# A nanobody against an AMPK-type glycogen-binding domain protein

The target is an AMP-activated protein kinase glycogen-binding domain-containing protein from the PVC group of bacteria, possibly a single domain of it. Its site spans several strands and neighbouring loops.

Target sequence: MGTQSSGKRIKFQLQAEPGCEVFVAGSFNGWNPKKNRLKFAAGVYATTLVVTPGRHEYKFVVDGVWCVDPSCPEWAPNGLGSLNSVLTVG

Starting nanobody (VHH) sequence: EVQLVESGGGLVQPGGSLTLSCAASGFTSSIQISAWYRQAPGKKRELVAFISFVGNTQYMDSVKGRFTISRDNAKNSVYLQMNSLRAEDTAVYYCAAILFRRDEFSWGQGTLVTVSS

In silico complex, binder last:
Amino acid sequence: MGTQSSGKRIKFQLQAEPGCEVFVAGSFNGWNPKKNRLKFAAGVYATTLVVTPGRHEYKFVVDGVWCVDPSCPEWAPNGLGSLNSVLTVG
Amino acid sequence: EVQLVESGGGLVQPGGSLTLSCAASGFTSSIQISAWYRQAPGKKRELVAFISFVGNTQYMDSVKGRFTISRDNAKNSVYLQMNSLRAEDTAVYYCAAILFRRDEFSWGQGTLVTVSS
């Protein structure tokens, strides 16, 4: 009765030099910068998460520094002098 | 470690057009997103348009269909074509960029656009 719709598998990808510690944080994980690590392979950092339907905002965290996802099609001002990336899961 | 220099501002009549340019120098290969912001007298600075390194664009609602942001990577330049200008478009326009691994905009000095009869 209280079960929400299943999420979809969403791939998060970021190109950066080898040897970085890369995470993704956003509305889907409570903005936790240490929960969802991306793994490096073939020149990119990537991970796949199950993300619930709806509009989510997120950023990458690279060696402790918050970064936008420059490859996403949409961004929103975050009121802090930067941008969040926007992901809509339908 | 990126420098942004705007140009192209000036006085224009309502209904007119103006092209703003933003030349980037320094560590330009790290630019991930370029943007135009504007600030009218007595108002907060507001986003006008974004363009990413891969060419994705986004506009504030009030300028959609009138303004176009574009990029020339060979010249390290970003442009804002402003058509059908209105008095409410009067503002100082700022070029801005987000670099990889930086969580805040680098800003230019601004260029004044005045839309008046």
């Amino acid at each position: 009765m209280g079960t929400q719709s299943s999420g979809k598998r969403i791939k998060f990808q970021l190109q950066a030099e080898p040897g970085c510690e890369v995470f993704v944080a956003g509305s889907f994980n409570g903005w936790n910068p240490k929960k969802n690590r991306l793994k490096f392979a073939a020149g990119v950092y990537a991970t796949t998460l199950v993300v619930t339907p709806g509009r989510h905002e997120y950023k990458f965290v690279v060696d402790g520094v918050w970064c936008v996802d420059p490859s996403c099609p949409e961004w929103a001002p975050n009121g802090l002098g930067s941008l969040n990336s926007v992901l809509t899961v339908g | 470690e990126v420098q942004l220099v705007e140009s192209g501002g000036g006085l224009v009549q309502p209904g007119g057009s103006l092209t703003l340019s933003c030349a980037a120098s320094g560590f330009t290969s790290s630019i991930q997103i370029s943007a135009w912001y504007r600030q009218a007298p007595g108002k907060k600075r507001e986003l006008v348009a974004f363009i990413s390194f891969v060419g994705n664009t986004q506009y504030m609602d009030s300028v959609k269909g009138r303004f176009t942001i574009s990029r020339d990577n060979a010249k390290n330049s970003v442009y804002l074509q402003m058509n059908s200008l209105r008095a409410e478009d009067t503002a100082v326009y700022y070029c801005a960029a987000i670099l990889f691994r930086r969580d805040e905009f680098s800003w230019g000095q601004g260029t004044l656009v005045t839309v008046s009869s």

Residues are numbered sequentially along each chain, without an antibody numbering scheme. All complexes here are computed models, and every binding outcome is a prediction drawn from them.

At the start, the binder's CDR2 gathers around target Trp75, with CDR1 beside it at target Val68 and Pro70. CDR3 reaches from target Ser82 and Leu83 to the charged Lys59, Asp63 and Glu17. Each trial makes replacements in the parent sequence, meaning the best design so far, and is compared with it.

## The Trp75 strand and the Lys59 patch

Trial 1 makes Q58R in CDR2, which is expected to reduce affinity. Binder Gln58 lies against target Glu74 and hydrogen-bonds to the backbone of Trp75. Arginine might seem a natural partner for the glutamate, but the variant has no reliable pose, so loss of the backbone bond is only a possible explanation.

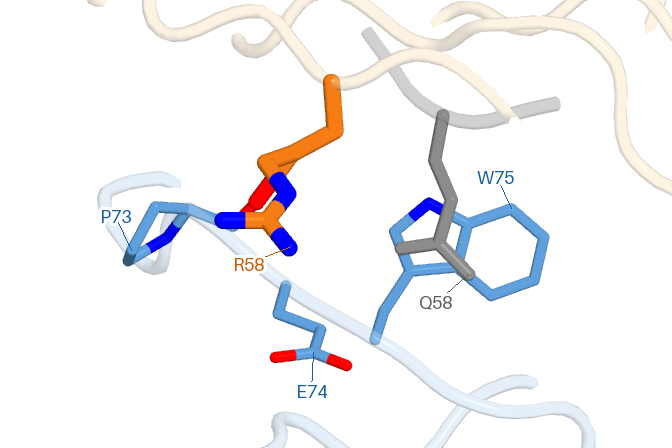
Q58R is shown with the old side chain in gray, the new one in orange, and target Pro73, Glu74 and Trp75 in blue. In every panel, a dashed line is a polar contact in that particular model; only those that persist from model to model count as bonds in the text.

Trial 2, N56Y+D103V, is also expected to reduce affinity. In CDR2, Asn56 bonds to the backbone of target Cys72 and touches Pro73 and Trp75. In CDR3, Asp103 forms a salt bridge with target Lys59, rests on Trp66 and bonds to Ser82. The variant cannot be placed confidently, and the two effects cannot be separated.

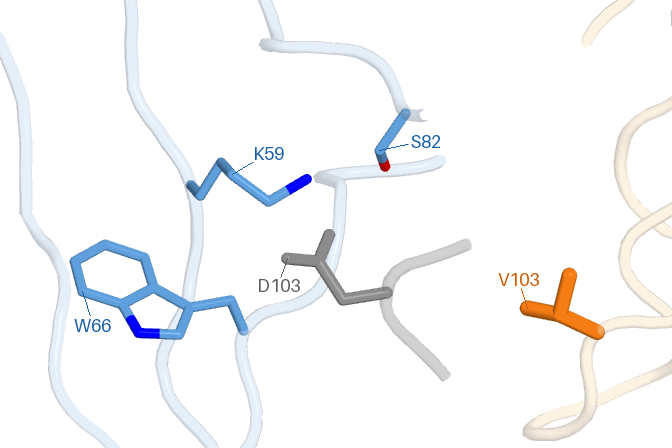
D103V is overlaid on the parent's pose beside target Lys59, Trp66 and Ser82.

In trial 3, N56R+D103N lowers the predicted affinity. Binder position 103 keeps its shape but loses the charge that pairs with target Lys59, while 56 becomes long and cationic. With no trustworthy pose, either could be responsible.

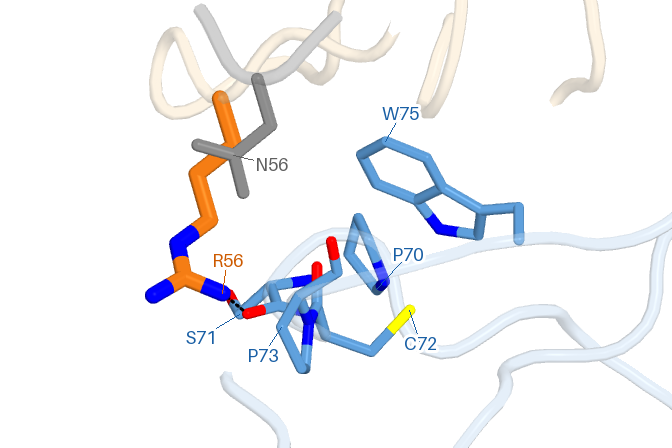
N56R appears with target Pro70 through Pro73 and Trp75.

Trial 4 makes F50I in CDR2 and is expected to enhance affinity greatly. Binder Phe50 touches target Trp75 and Leu83, whereas Ile50 touches only Trp75. Binder Ile33 also loses target Leu83, and binder Asn56 loses target Pro73. These losses do not explain the gain, although a smaller, branched side chain may fit more easily beside the tryptophan. The variant becomes the parent sequence.

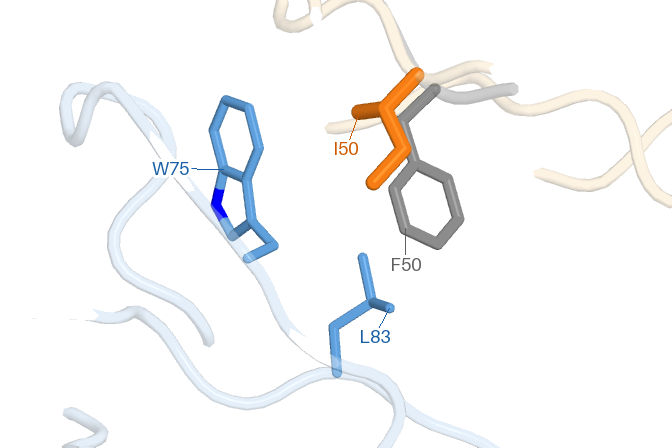
F50I is shown beside target Trp75 and Leu83.

For trial 5, I50F+F100N, a large reduction in affinity is expected. Binder Ile50 rests on target Trp75, while Phe100 in CDR3 only grazes target Ala16 and Glu17. The new contacts are uncertain, but undoing F50I could suffice to explain the result, which says little about position 100.

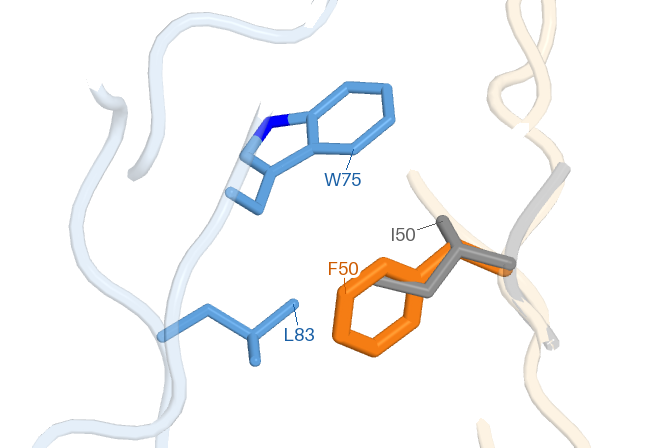
I50F is drawn with target Trp75 and Leu83.

Trial 6, I50F+Q58Y, is likewise expected to reduce affinity sharply. It restores the phenylalanine and removes the glutamine that bonds to the backbone of target Trp75. No dependable pose emerges, and the reversal at binder position 50 obscures any effect of the tyrosine.

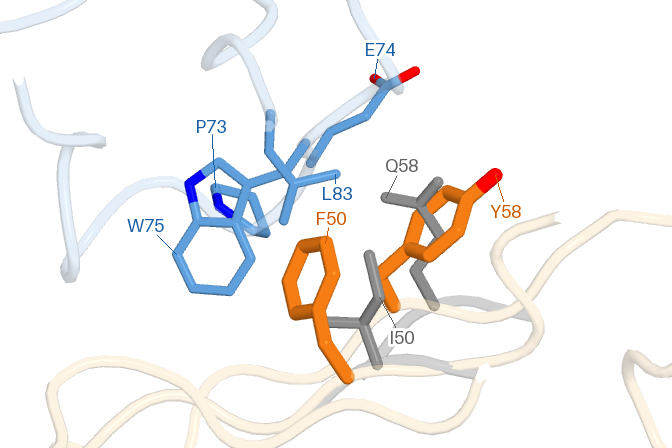
I50F+Q58Y is shown among target Pro73, Glu74, Trp75 and Leu83.

## Around Ser82, Leu83 and Trp75

Trial 7 tests D103I, and the expectation is reduced affinity. Binder Ile103 still lies on target Trp66 and bonds to Ser82 through its own backbone, but the salt bridge to Lys59 is gone. The likely cost is giving up a polar side-chain interaction without supplying another.

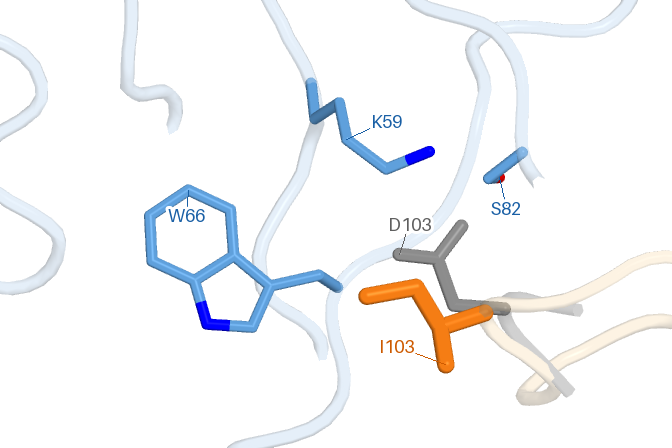
D103I appears beside target Lys59, Trp66 and Ser82.

In trial 8, the CDR3 replacement I98Q is expected to reduce affinity greatly. Binder Ile98 contacts target Leu83; glutamine instead touches Val68 and hydrogen-bonds to Ser82, while binder Phe100 gains target Val62. The added contacts apparently cannot make up for putting a polar amide in place of a hydrophobic partner for Leu83.

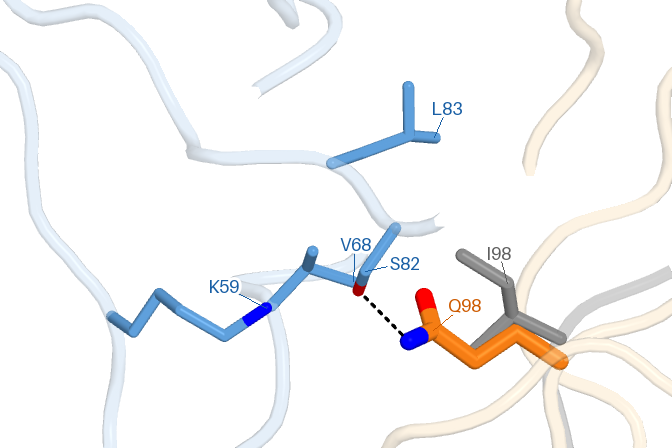
I98Q is drawn with target Lys59, Val68, Ser82 and Leu83.

Trial 9 combines I50F+N56G, with much lower affinity predicted. In the parent, binder Asn56 bonds to the backbones of target Ser71 and Cys72 and, like binder Ile50, touches Trp75. Glycine has no side chain to do this, but the variant's placement is unresolved and the return of Phe50 could account for the drop.

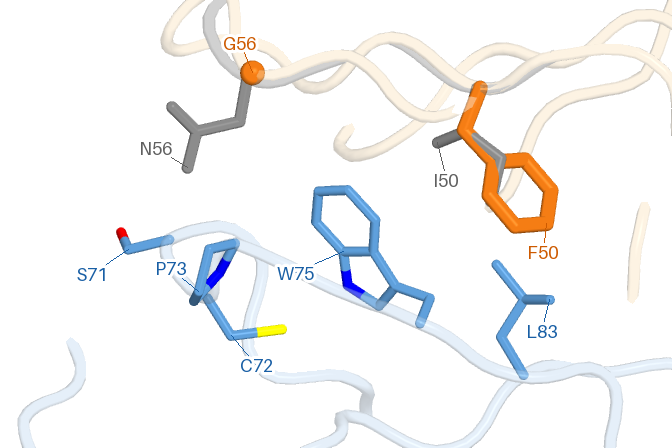
I50F+N56G is shown with target Ser71, Cys72, Pro73, Trp75 and Leu83.

Trial 10, E104V+F105S in CDR3, is expected to reduce affinity substantially. Binder position 104 only brushes target Gly81 as either residue. Ser105 keeps the backbone-to-backbone bond with Gly81 and adds a side-chain bond to it, but loses the phenylalanine's packing against target Ser82 and Leu83. The missing ring is the likelier cause, although it is not tested alone.

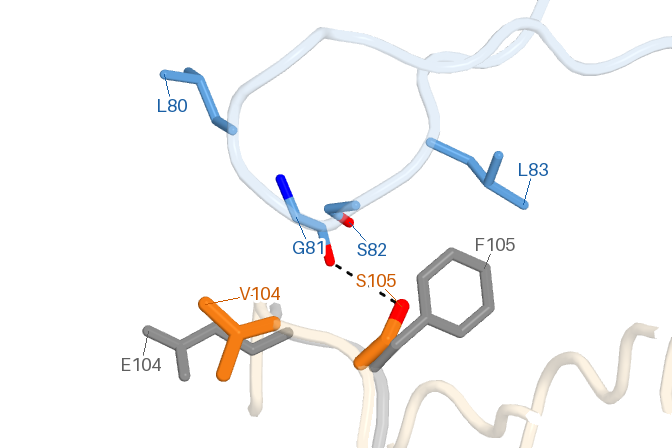
E104V+F105S appears along target Leu80, Gly81, Ser82 and Leu83.

## The acidic edge, the Pro70 loop and the hydrophobic centre

With N56H+R101F, trial 11 is expected to reduce affinity. Binder His56 stays on target Trp75 but lacks the asparagine's bonds to the target backbone. In CDR3, Phe101 trades the arginine's salt bridges with target Glu17 and Asp63 for contact with Val62 and Cys67. Binder Gln32 gains a bond to the backbone of target Val68. Lost charge pairing is a plausible cause, though both replacements may contribute.

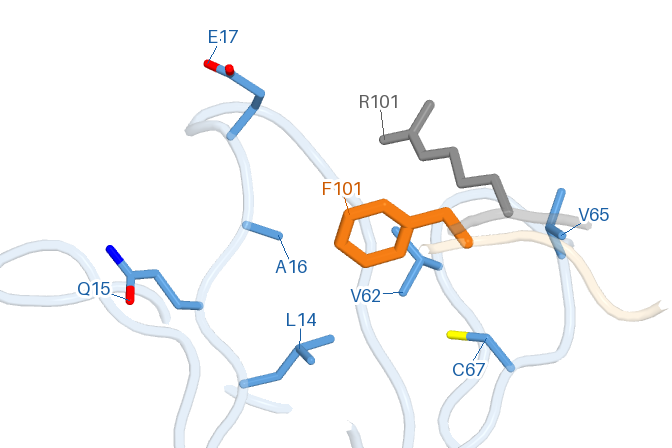
R101F is shown with target residues including Ala16, Glu17, Val62 and Cys67.

Trial 12 makes S52R+I98F, for which a steep fall in affinity is predicted. In CDR2, Ser52 bonds to the backbone of target Pro70 and sits against Trp75, while binder Ile98 meets target Leu83. Both replacements add bulk and may crowd the interface, but there is no reliable pose to confirm this.

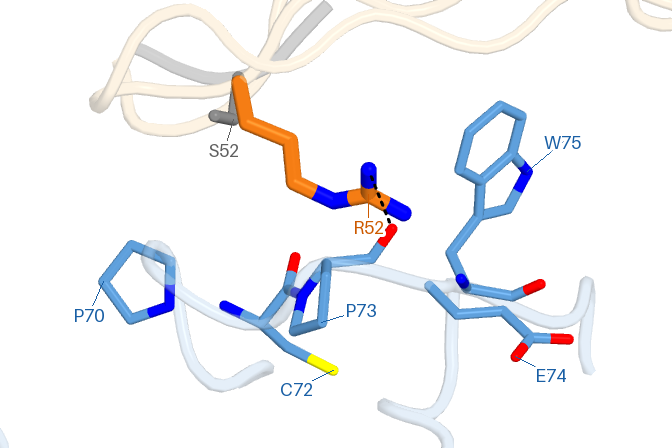
S52R is drawn near target Pro70 and Cys72 through Trp75.

Trial 13, I33P+F105W, is expected to reduce affinity markedly. Ile33 in CDR1 contacts target Val68 and Trp75, and binder Phe105 covers target Ser82 and Leu83. Proline could distort its loop and tryptophan could be too large; both ideas remain conjecture because the variant's binding mode is unclear.

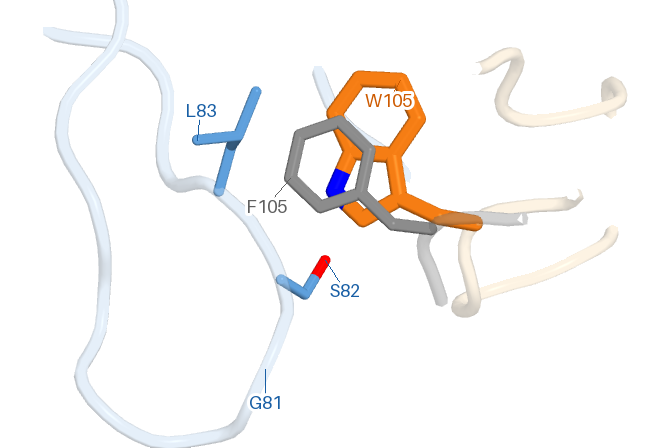
F105W appears beside target Gly81, Ser82 and Leu83.

In trial 14, the CDR2 pair V54L+N56I is expected to enhance affinity. Binder Val54 scarcely reaches target Pro70 and Ser71, whereas the longer Leu54 settles against Ser71. Binder Ile56 gives up the asparagine's hydrogen bonds and lies across target Ser71, Pro73 and Trp75. Aliphatic side chains seem to suit this surface of proline and tryptophan rings, though neither earns the credit alone. Both enter the parent sequence.

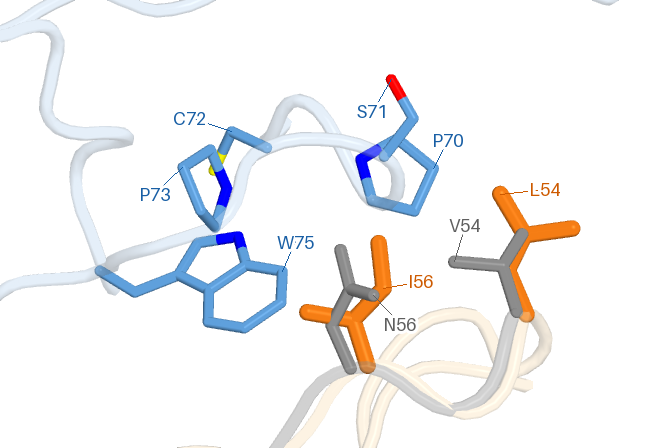
V54L+N56I is shown with target Pro70 through Pro73 and Trp75.

## Trp66, the Gly81 loop and their surroundings

Trial 15 introduces D103T+E104R, and enhanced affinity is expected. Binder Thr103 loses the salt bridge to target Lys59, but keeps contact with Trp66, hydrogen-bonds to that residue's backbone, and bonds to Ser82 through its own. Binder Arg104 lies on target Gly81 and bonds to the backbone of Leu80, where glutamate hardly touched the loop. Binder Ile33 also gains target Pro70. Both replacements are carried forward.

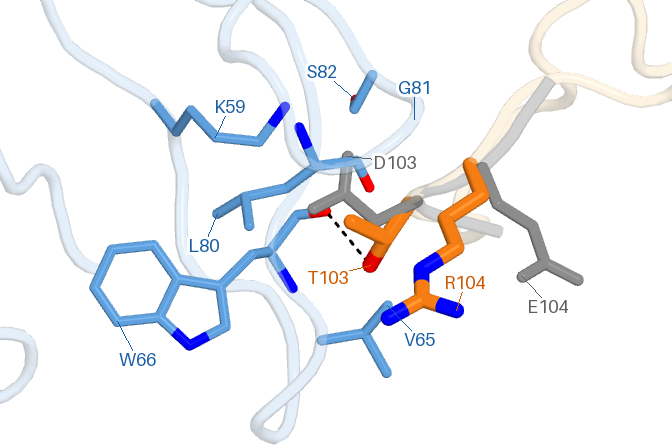
D103T+E104R is drawn with target Lys59, Val65, Trp66 and Leu80 through Ser82.

Trial 16, R104E, is expected to leave affinity about unchanged. Binder Glu104 still touches target Gly81, and the lost bond to Leu80 seems to matter little. This points to D103T as the source of the preceding gain. Threonine is branched like the isoleucine of trial 7, so its hydroxyl may be the difference. The parent sequence keeps Arg104.

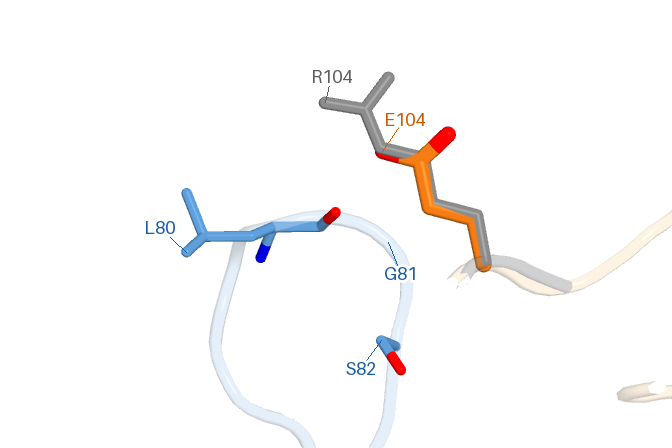
R104E appears beside target Leu80, Gly81 and Ser82.

For trial 17, I33Y+R101Y, the expectation is greatly reduced affinity. Binder Ile33 fits against target Pro70 and Trp75, while binder Arg101 pairs with target Glu17 and Asp63 and touches Val62. The variant cannot be positioned with confidence, so crowding at 33 and lost charge pairing at 101 are both inferences.

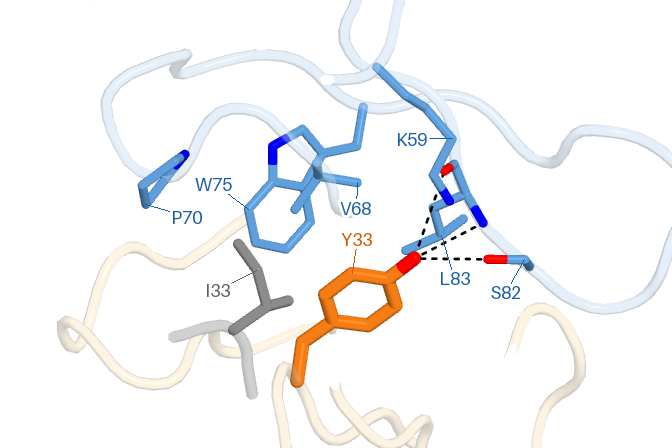
I33Y is shown with target residues including Val68, Pro70, Trp75 and Leu83.

## The whole interface

The best design comes from trial 15 and carries F50I+V54L+N56I+D103T+E104R. Its interface is modelled confidently, and together these replacements are expected to enhance affinity greatly over the start.

Final sequence: EVQLVESGGGLVQPGGSLTLSCAASGFTSSIQISAWYRQAPGKKRELVAIISFLGITQYMDSVKGRFTISRDNAKNSVYLQMNSLRAEDTAVYYCAAILFRRTRFSWGQGTLVTVSS

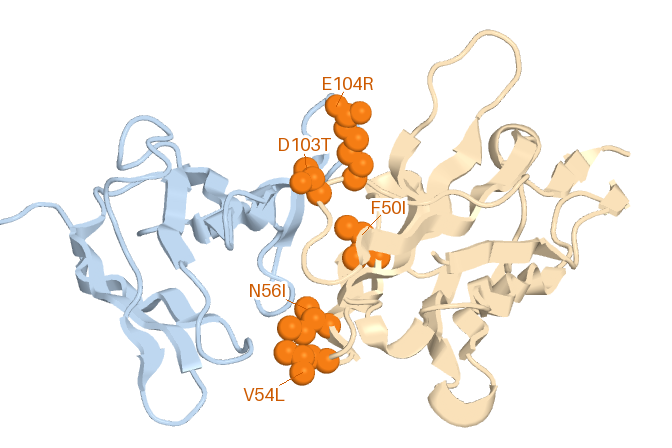
The final complex shows the target in pale blue and the binder in pale orange, with side chains that differ from the start as orange spheres.

The predictions favor a hydrophobic centre over target Trp75 and Leu83, built from binder Ile33, Ile50, Ile98 and Phe105. The clearest evidence is for isoleucine over phenylalanine at 50 and over glutamine at 98. Binder Leu54 and Ile56, favored as a pair, extend this packing to target Ser71 and Pro73.

Around that centre, they favor binder Gln58 and Thr103, which hydrogen-bond to the target backbone at Trp75 and Trp66, and retaining Arg101 opposite target Glu17 and Asp63. A salt bridge to target Lys59 is dispensable when threonine occupies 103, and binder position 104 accepts arginine or glutamate.

The predictions argue against arginine at binder position 58 and a purely hydrophobic side chain at 103. Proline or tyrosine at 33, extra bulk at 52 or 98, aromatics at 101 and replacing Phe105 also look unfavorable, although that evidence comes only from paired replacements.